Side-chain changes in a minibinder against a LytTR family regulator

The target was a LytTR family transcriptional regulator from Spirosoma profusum, possibly a single domain of it: METIELRGTKSRRRVEIRFIEYCVSDGNYTYVYLKGEQPVLMAKTLLRFAEQLPNFIRIHKGTLVNPAHIIGHRSQKGNVLVCLSGDRALLVSRRRATGFRQQLFGQTN

The starting design was a 65-residue minibinder: GFKIDMKFNELPDGPSILVEVSKSKASVKEAKKEIKKILKEKGLKYTKISHWEIDGYHYFNVRLQ

In silico complex, binder last:
């Protein structure tokens, strides 16, 4: 099982990457949303954290998602939202929608 | 034809395969049929296939047994 360290302000915790559903930027901090528990606030920028999660996709300037957790999509006023379990939906910016493929499978093949 | 790319993933509920179908005229139904054919050829059984679409590309998550 692949794991990663989450560094909070006063604690450190190792979690299995498969439980991380998505991450949301909050200035120089990142909220990490884990399946089945409350989000963890990490003292690391989204961009720095994303370097440790190469299979995650940046769908919005402040949002990084594990595409394996996506179970659907819907359109809303010209935007695309990807759906996760528990009736959660995440906005995919138009700019990031056009680059989604390159992030996930790349151009290497 | 169209190109299909697959990536294995671990999820809390068990293993899955993320599938991307290259932009083409193929329908969701045609893409799903091809995915099922590939899974059968590889001896992989599945319980669910979810679909979503971004920028004209079709994506599927296949939950394996």
């Amino acid at each position: 099982m692949e794991t990663i360290e989450l560094r909070g302000t006063k604690s450190r915790r190792r979690v299995e990457i498969r439980f991380i559903e998505y991450c949301v930027s909050d200035g120089n901090y990142t909220y990490v949303y884990l399946k089945g528990e409350q989000p963890v606030l990490m003292a690391k920028t989204l961009l720095r954290f994303a370097e440790q999660l190469p299979n995650f996709i940046r769908i919005h300037k402040g949002t990084l998602v594990n595409p394996a957790h996506i179970i659907g999509h819907r359109s809303q006023k010209g935007n695309v939202l990807v759906c996760l379990s528990g009736d959660r939906a995440l906005l995919v910016s138009r700019r990031r929608a056009t680059g989604f493929r390159q992030q996930l499978f790349g151009q290497t093949n | 034809g169209f190109k299909i790319d697959m990536k294995f993933n671990e999820l809390p509920d068990g293993p899955s395969i993320l599938v991307e179908v290259s932009k083409s005229k193929a329908s969701v139904k045609e893409a799903k049929k091809e995915i099922k054919k590939i899974l059968k050829e590889k001896g992989l059984k599945y319980t669910k296939i979810s679909h979503w679409e971004i920028d004209g590309y079709h994506y599927f998550n296949v939950r394996l047994q």

The binder's four strands and adjoining loops faced a site running from target Arg18 and Lys35, across Pro67 to His73, to the helix bearing Phe100, Arg101, Leu104 and Phe105. All structures and binding outcomes here came from computational prediction, not from measurement. Each round was compared with the baseline, the best design up to that point.

Round 1 made M6R and E53H. Binder Met6 had grazed target Phe105, and Glu53 had formed a backbone hydrogen bond with target His73. The result was a large predicted loss, with no reliable pose. A backbone bond need not depend on the side chain, so the contacts left the cause unclear.

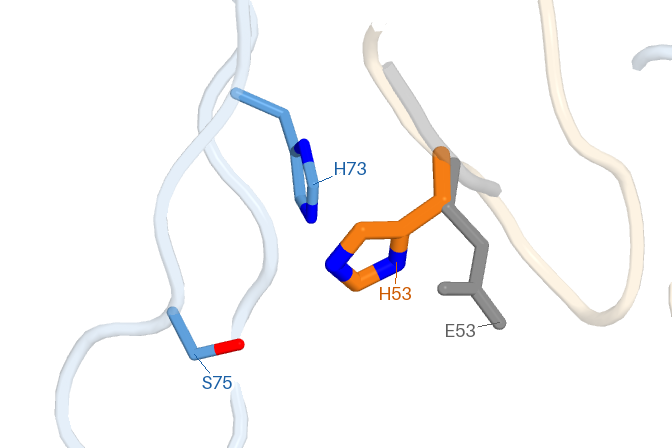
E53H overlaid on the baseline pose near target His73 and Ser75, with the old side chain gray, the new one orange and target residues blue. The close-ups each come from a single predicted structure, whose polar contacts are dashed; the text follows the consensus of the predictions, so the two can differ.

Round 2 combined D5Y, S16V and Y57W. Binder Asp5 had rested on target Phe105, Ser16 had brushed Ala68, and Tyr57 had lain against Arg101. A large predicted loss followed, and the binder could not be placed confidently. All three side chains grew, so crowding was possible.

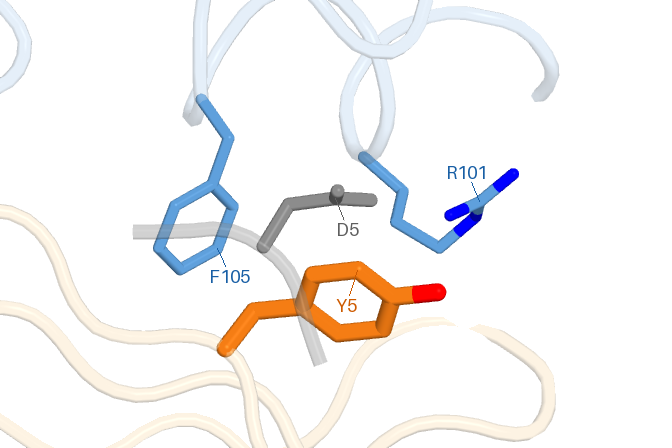
D5Y beside target Arg101 and Phe105.

Round 3 tried D5Y and Y57W with S50R, replacing a serine that touched target Ile71. This gave a predicted loss. Each new residue kept its predecessor's partner, but binder Pro12 left target His69 and Trp52 shifted from Ile70 to Ile71, suggesting a less favorable seating.

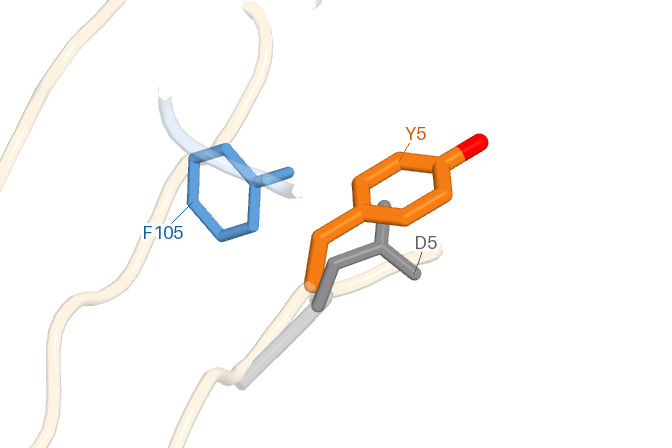
D5Y beside target Phe105, with the old binder overlaid on the new pose.

Round 4 made K7F, E53D and I54N. Binder Lys7 had hydrogen-bonded to target Asn55 and the Leu104 backbone, Glu53 had bonded to His73, and Ile54 had nestled against Val82, Ala97 and Phe100. The predicted loss was large, leaving no dependable pose. Removing the lysine's hydrogen bonds and putting an amide on a hydrophobic patch were both plausible causes.

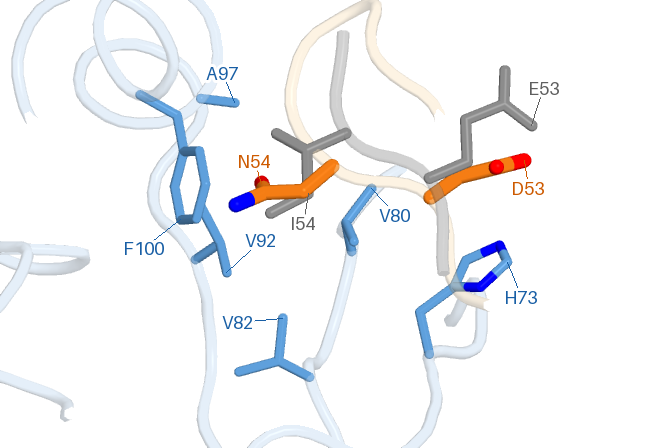
I54N and E53D overlaid on the baseline pose near target His73, Val82, Ala97 and Phe100.

Round 5 paired P12M with D55N. Binder Pro12 had sat among target Arg18, Phe19, Lys35 and His69, and Asp55 against Ala97 and Thr98. The pair produced a large predicted loss and no trustworthy pose. Proline restricts its backbone, so methionine may have loosened the loop, though the lost aspartate charge could also have mattered.

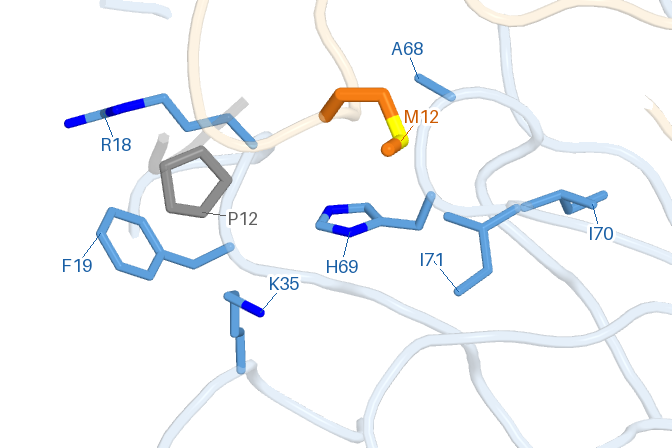
P12M overlaid on the baseline pose near target Arg18, Phe19, Lys35 and His69.

Round 6 made P12R, L18I and E20A. Besides the same proline, these replaced binder Leu18, which touched target Pro67 and Leu104, and Glu20, which touched Phe105 and formed a salt bridge with Arg101. A large loss was predicted, with the binder's placement uncertain. The new arginine may have been repelled by target Arg18 and Lys35.

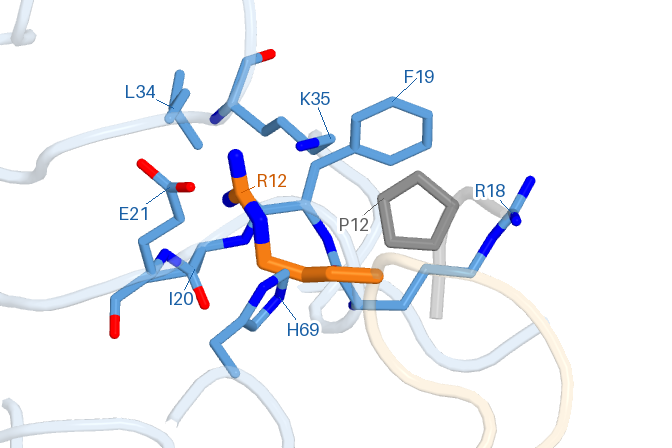
P12R overlaid on the baseline pose near target Arg18, Phe19 and Lys35.

Round 7 joined K7Q to W52F. Binder Lys7 had bonded to target Asn55 and Leu104, while Trp52 had covered Ile70, Gly72 and His73. The outcome was a large predicted loss without a credible pose. Glutamine, shorter and uncharged, may have failed to replace the lysine's bonds, but neither change was isolated.

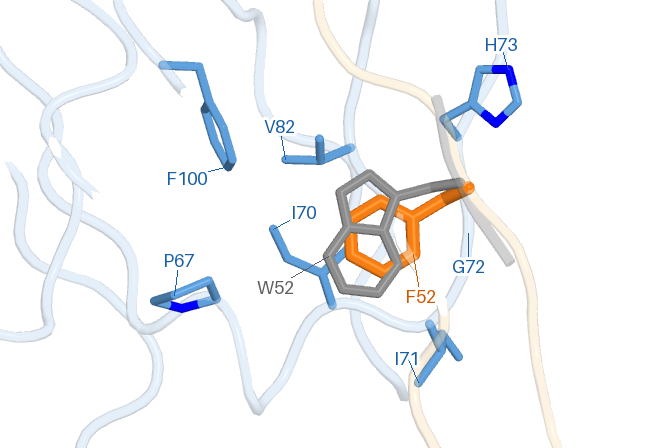
W52F overlaid on the baseline pose near target Ile70, Gly72, His73 and Phe100.

Round 8 made D5N, W52F and R63Y. Binder Asp5 had touched target Phe105, Trp52 had spanned Ile70, Gly72 and His73, and Arg63 had lacked a steady partner. This brought a large predicted gain, and all three changes entered the baseline. Asn5 stayed on target Phe105, Phe52 kept the tryptophan's partners and added Phe100, and Tyr63 skimmed Ala68, Ile70 and Ile71. The smaller ring may have fitted the hydrophobic surface better, although credit could not be divided. W52F was evidently tolerable, casting suspicion on K7Q in round 7.

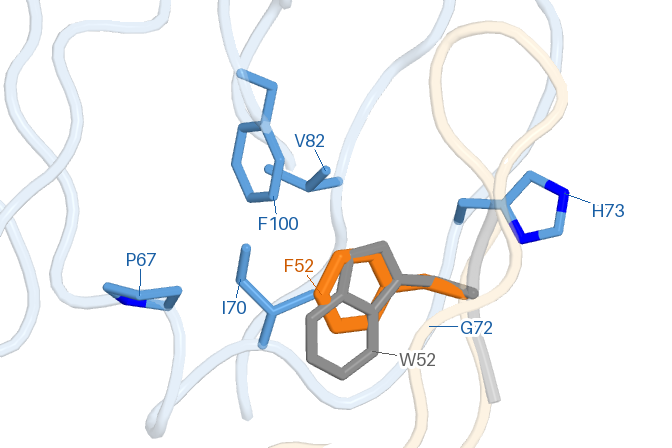
W52F among target Ile70, Gly72, His73 and Phe100.

Round 9 made F52W and Y57W, where binder Phe52 had met target Ile70, Gly72, His73 and Phe100, and Tyr57 had met Arg101. The predicted loss was large. Trp52 retained those partners and added target Pro67, while Trp57 remained on Arg101. The contacts did not explain the loss, though the bulkier rings may have fitted less well.

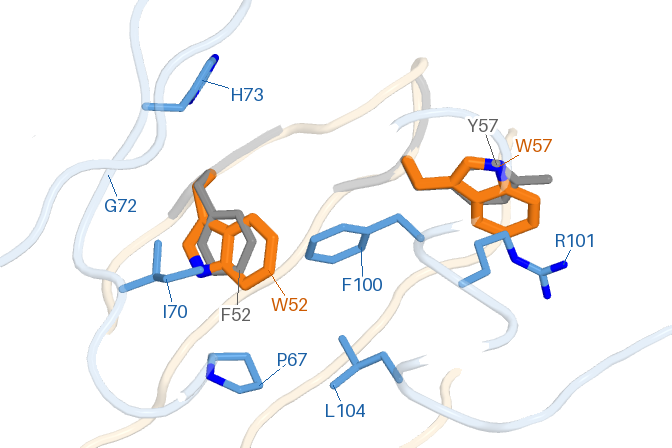
F52W and Y57W near target Pro67, His73, Phe100 and Arg101.

Round 10 combined N5Y and E20A. Both old residues had touched target Phe105, and binder Glu20 had supplied the salt bridge to Arg101. A predicted gain made this the new baseline. Tyr5 lay against target Arg101 and Phe105 and hydrogen-bonded to the Asn109 backbone, Ala20 stayed on Phe105, and binder Tyr59 gained a bond to the Arg101 backbone. Alanine may have made room for the tyrosine, which would fit the earlier losses when Tyr5 accompanied Glu20.

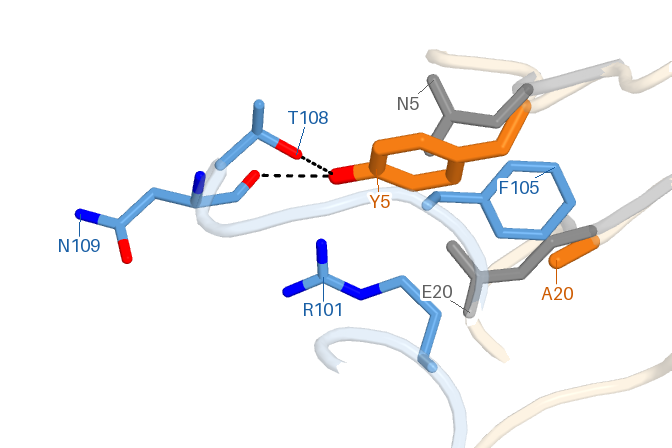
N5Y and E20A near target Arg101, Phe105 and Asn109.

Round 11 made P12A, S50T and E53Q. Binder Pro12 had contacted target Arg18, Phe19, Lys35 and His69, Ser50 had touched Ile71, and Glu53 had bonded to His73. These changes gave a predicted loss. Thr50 and Gln53 preserved their contacts. Ala12 bonded to target Arg18 through its backbone but no longer packed on Arg18 or His69, and binder Glu10 and Leu11 also lost contacts with Arg18. A rearranged loop was the likeliest cause.

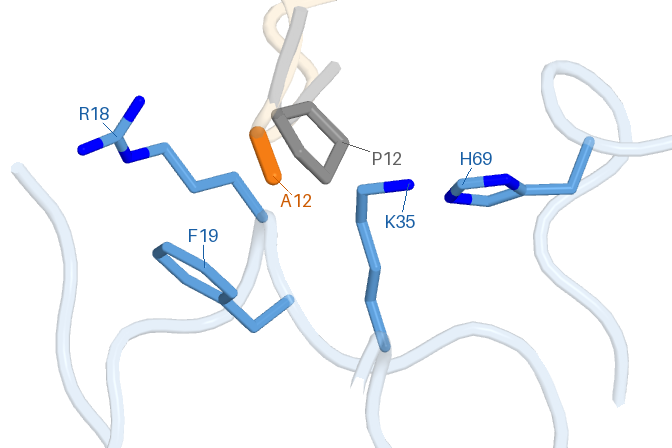
P12A near target Arg18, Phe19, Lys35 and His69.

Round 12 paired L18F with Y59S. Binder Leu18 had touched target Pro67 and Leu104, and Tyr59 had lain across Phe100, Arg101 and Leu104, bonding to the Arg101 backbone. A large predicted loss resulted. Phe18 kept the leucine's partners, but Ser59 hardly reached target Phe100, and binder Lys7 lost its hydrogen bonds. Removing the tyrosine ring probably left a gap against the helix.

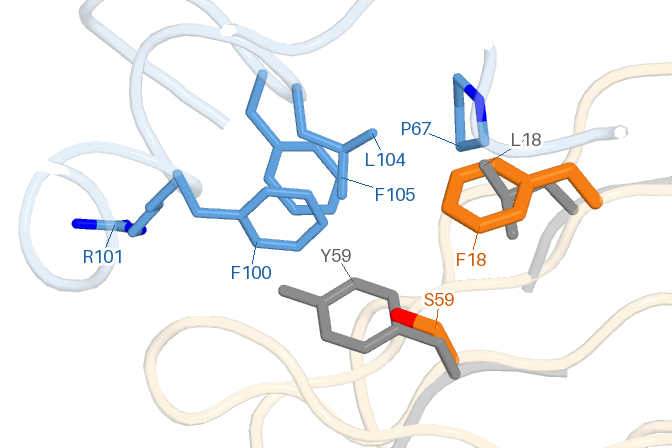
L18F and Y59S near target Pro67, Phe100, Arg101 and Leu104.

Round 13 made E10L and Y57F. Binder Glu10 had leaned on target Arg18, and Tyr57 had both packed against and hydrogen-bonded to Arg101. Predicted binding was essentially unchanged, and the baseline stood. Leu10 only grazed target Met1 and Arg18, while Phe57 kept the packing without the bond. Neither the carboxylate nor the hydroxyl appeared essential.

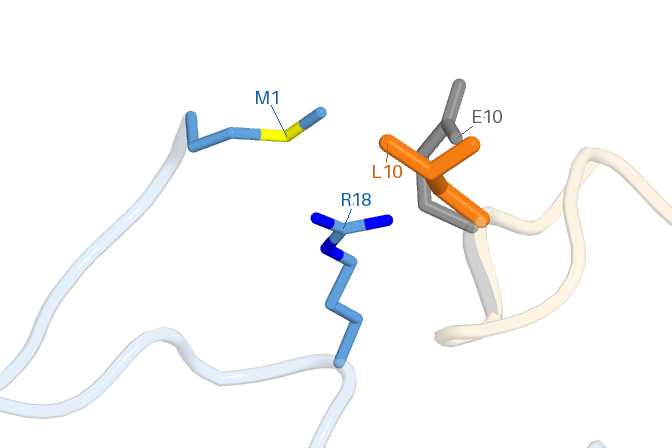
E10L near target Met1 and Arg18.

Round 14 tried S50A and Y57S, at residues that had met target Ile71 and Arg101, respectively. There was a predicted loss. Ala50 still touched target Ile71, but Ser57 scarcely reached Arg101, and binder Tyr59 lost its bond to that residue's backbone. Together with round 13, this suggested that the ring at position 57 mattered more than its hydroxyl.

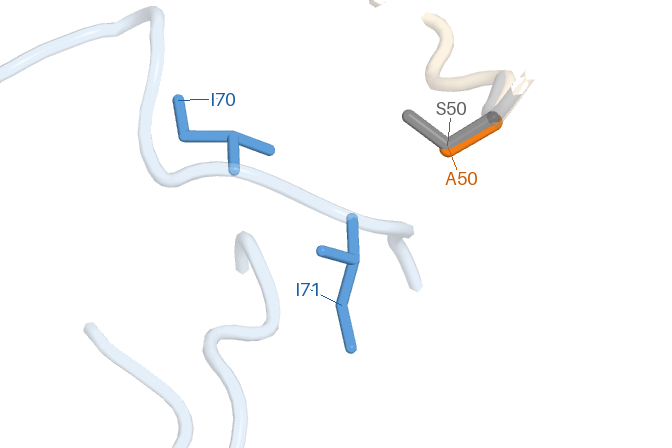
S50A beside target Ile70 and Ile71.

Round 15 combined P12A, in the loop facing target Arg18, Phe19, Lys35 and His69, with S50F, where serine had touched Ile71. The combination showed a predicted loss. Phe50 stayed on target Ile71, while Ala12 again bonded to the Arg18 backbone but gave up packing on Arg18 and His69. The repeated pattern pointed toward the missing proline, although P12A was never tested alone.

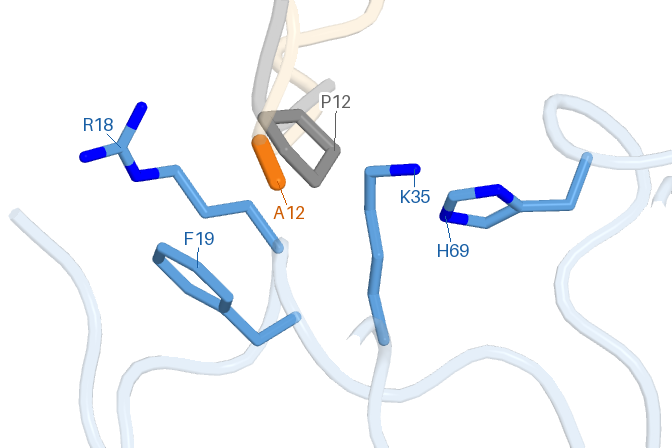
P12A beside target Arg18, Phe19, Lys35 and His69.

Round 16 made L11W, A20L and Y63H. Binder Leu11 had packed against target Ala68 and His69 and bonded to Arg18 through its backbone, Ala20 had touched Phe105, and Tyr63 had brushed Ile70 and Ile71. The predicted loss was large, and no convincing pose emerged. Tryptophan may have overfilled the leucine's space, or Leu20 may have crowded binder Tyr5.

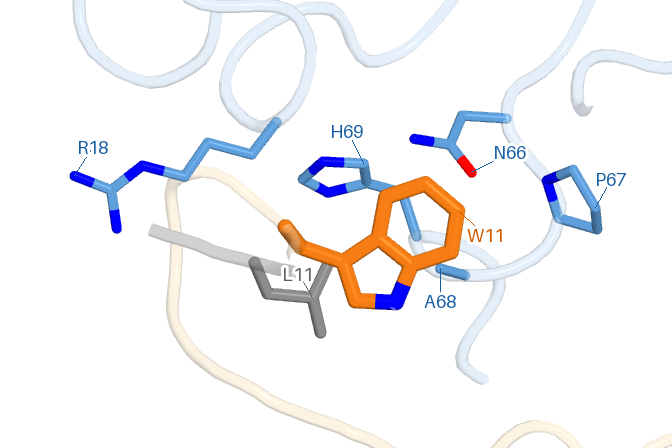
L11W overlaid on the baseline pose near target Arg18, Ala68 and His69.

Round 17 made L18I, S50T and N61Q. Binder Leu18 had touched target Pro67 and Leu104, Ser50 had touched Ile71, and Asn61 had bonded to the Pro67 and Ile70 backbones. No appreciable predicted gain or loss emerged, so the baseline was kept. Ile18 and Gln61 preserved their contacts, and Thr50 and Gln61 added bonds to the target backbone at Ile71 and Ala68, respectively. Similar chemistry seemed tolerated, but the extra bonds brought no evident benefit.

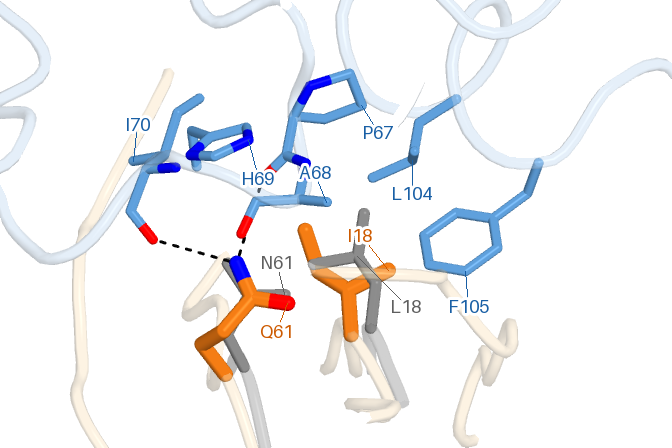
N61Q and L18I near target Pro67, Ala68, Ile70 and Leu104.

The best design overall came from round 10: GFKIYMKFNELPDGPSILVAVSKSKASVKEAKKEIKKILKEKGLKYTKISHFEIDGYHYFNVYLQ

It differed from the start by D5Y, E20A, W52F and R63Y, and showed a large predicted gain with a confidently modelled interface.

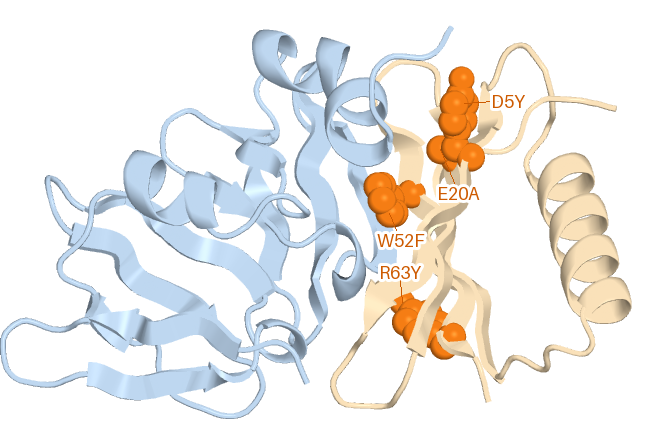
The final complex, with the target pale blue, the binder pale orange and side chains that differ from the start as orange spheres.

The predictions favored hydrophobic and aromatic cover of the target's helix and neighboring strand, though every change was tested in combination. On the binder, this meant Phe52 over target Ile70 to His73 and Phe100, Ile54 against Val82, Ala97 and Phe100, and Tyr59 across Phe100, Arg101 and Leu104. Position 57 suited tyrosine or phenylalanine against target Arg101, and position 18 suited leucine or isoleucine. Tyr5 with a small residue at position 20 was preferred to the original salt bridge.

Around this core, the predictions favored keeping binder Lys7 for hydrogen bonds to target Asn55 and Leu104, an amide at position 61 for the backbone around Pro67, and Leu11 and Pro12 against Arg18 and His69. Binder positions 10 and 50 allowed some variation. Every variant that replaced binder Lys7 or Pro12, put tryptophan at 11 or 57, or placed a small polar residue at 54, 57 or 59 gave a predicted loss, making these the changes to avoid.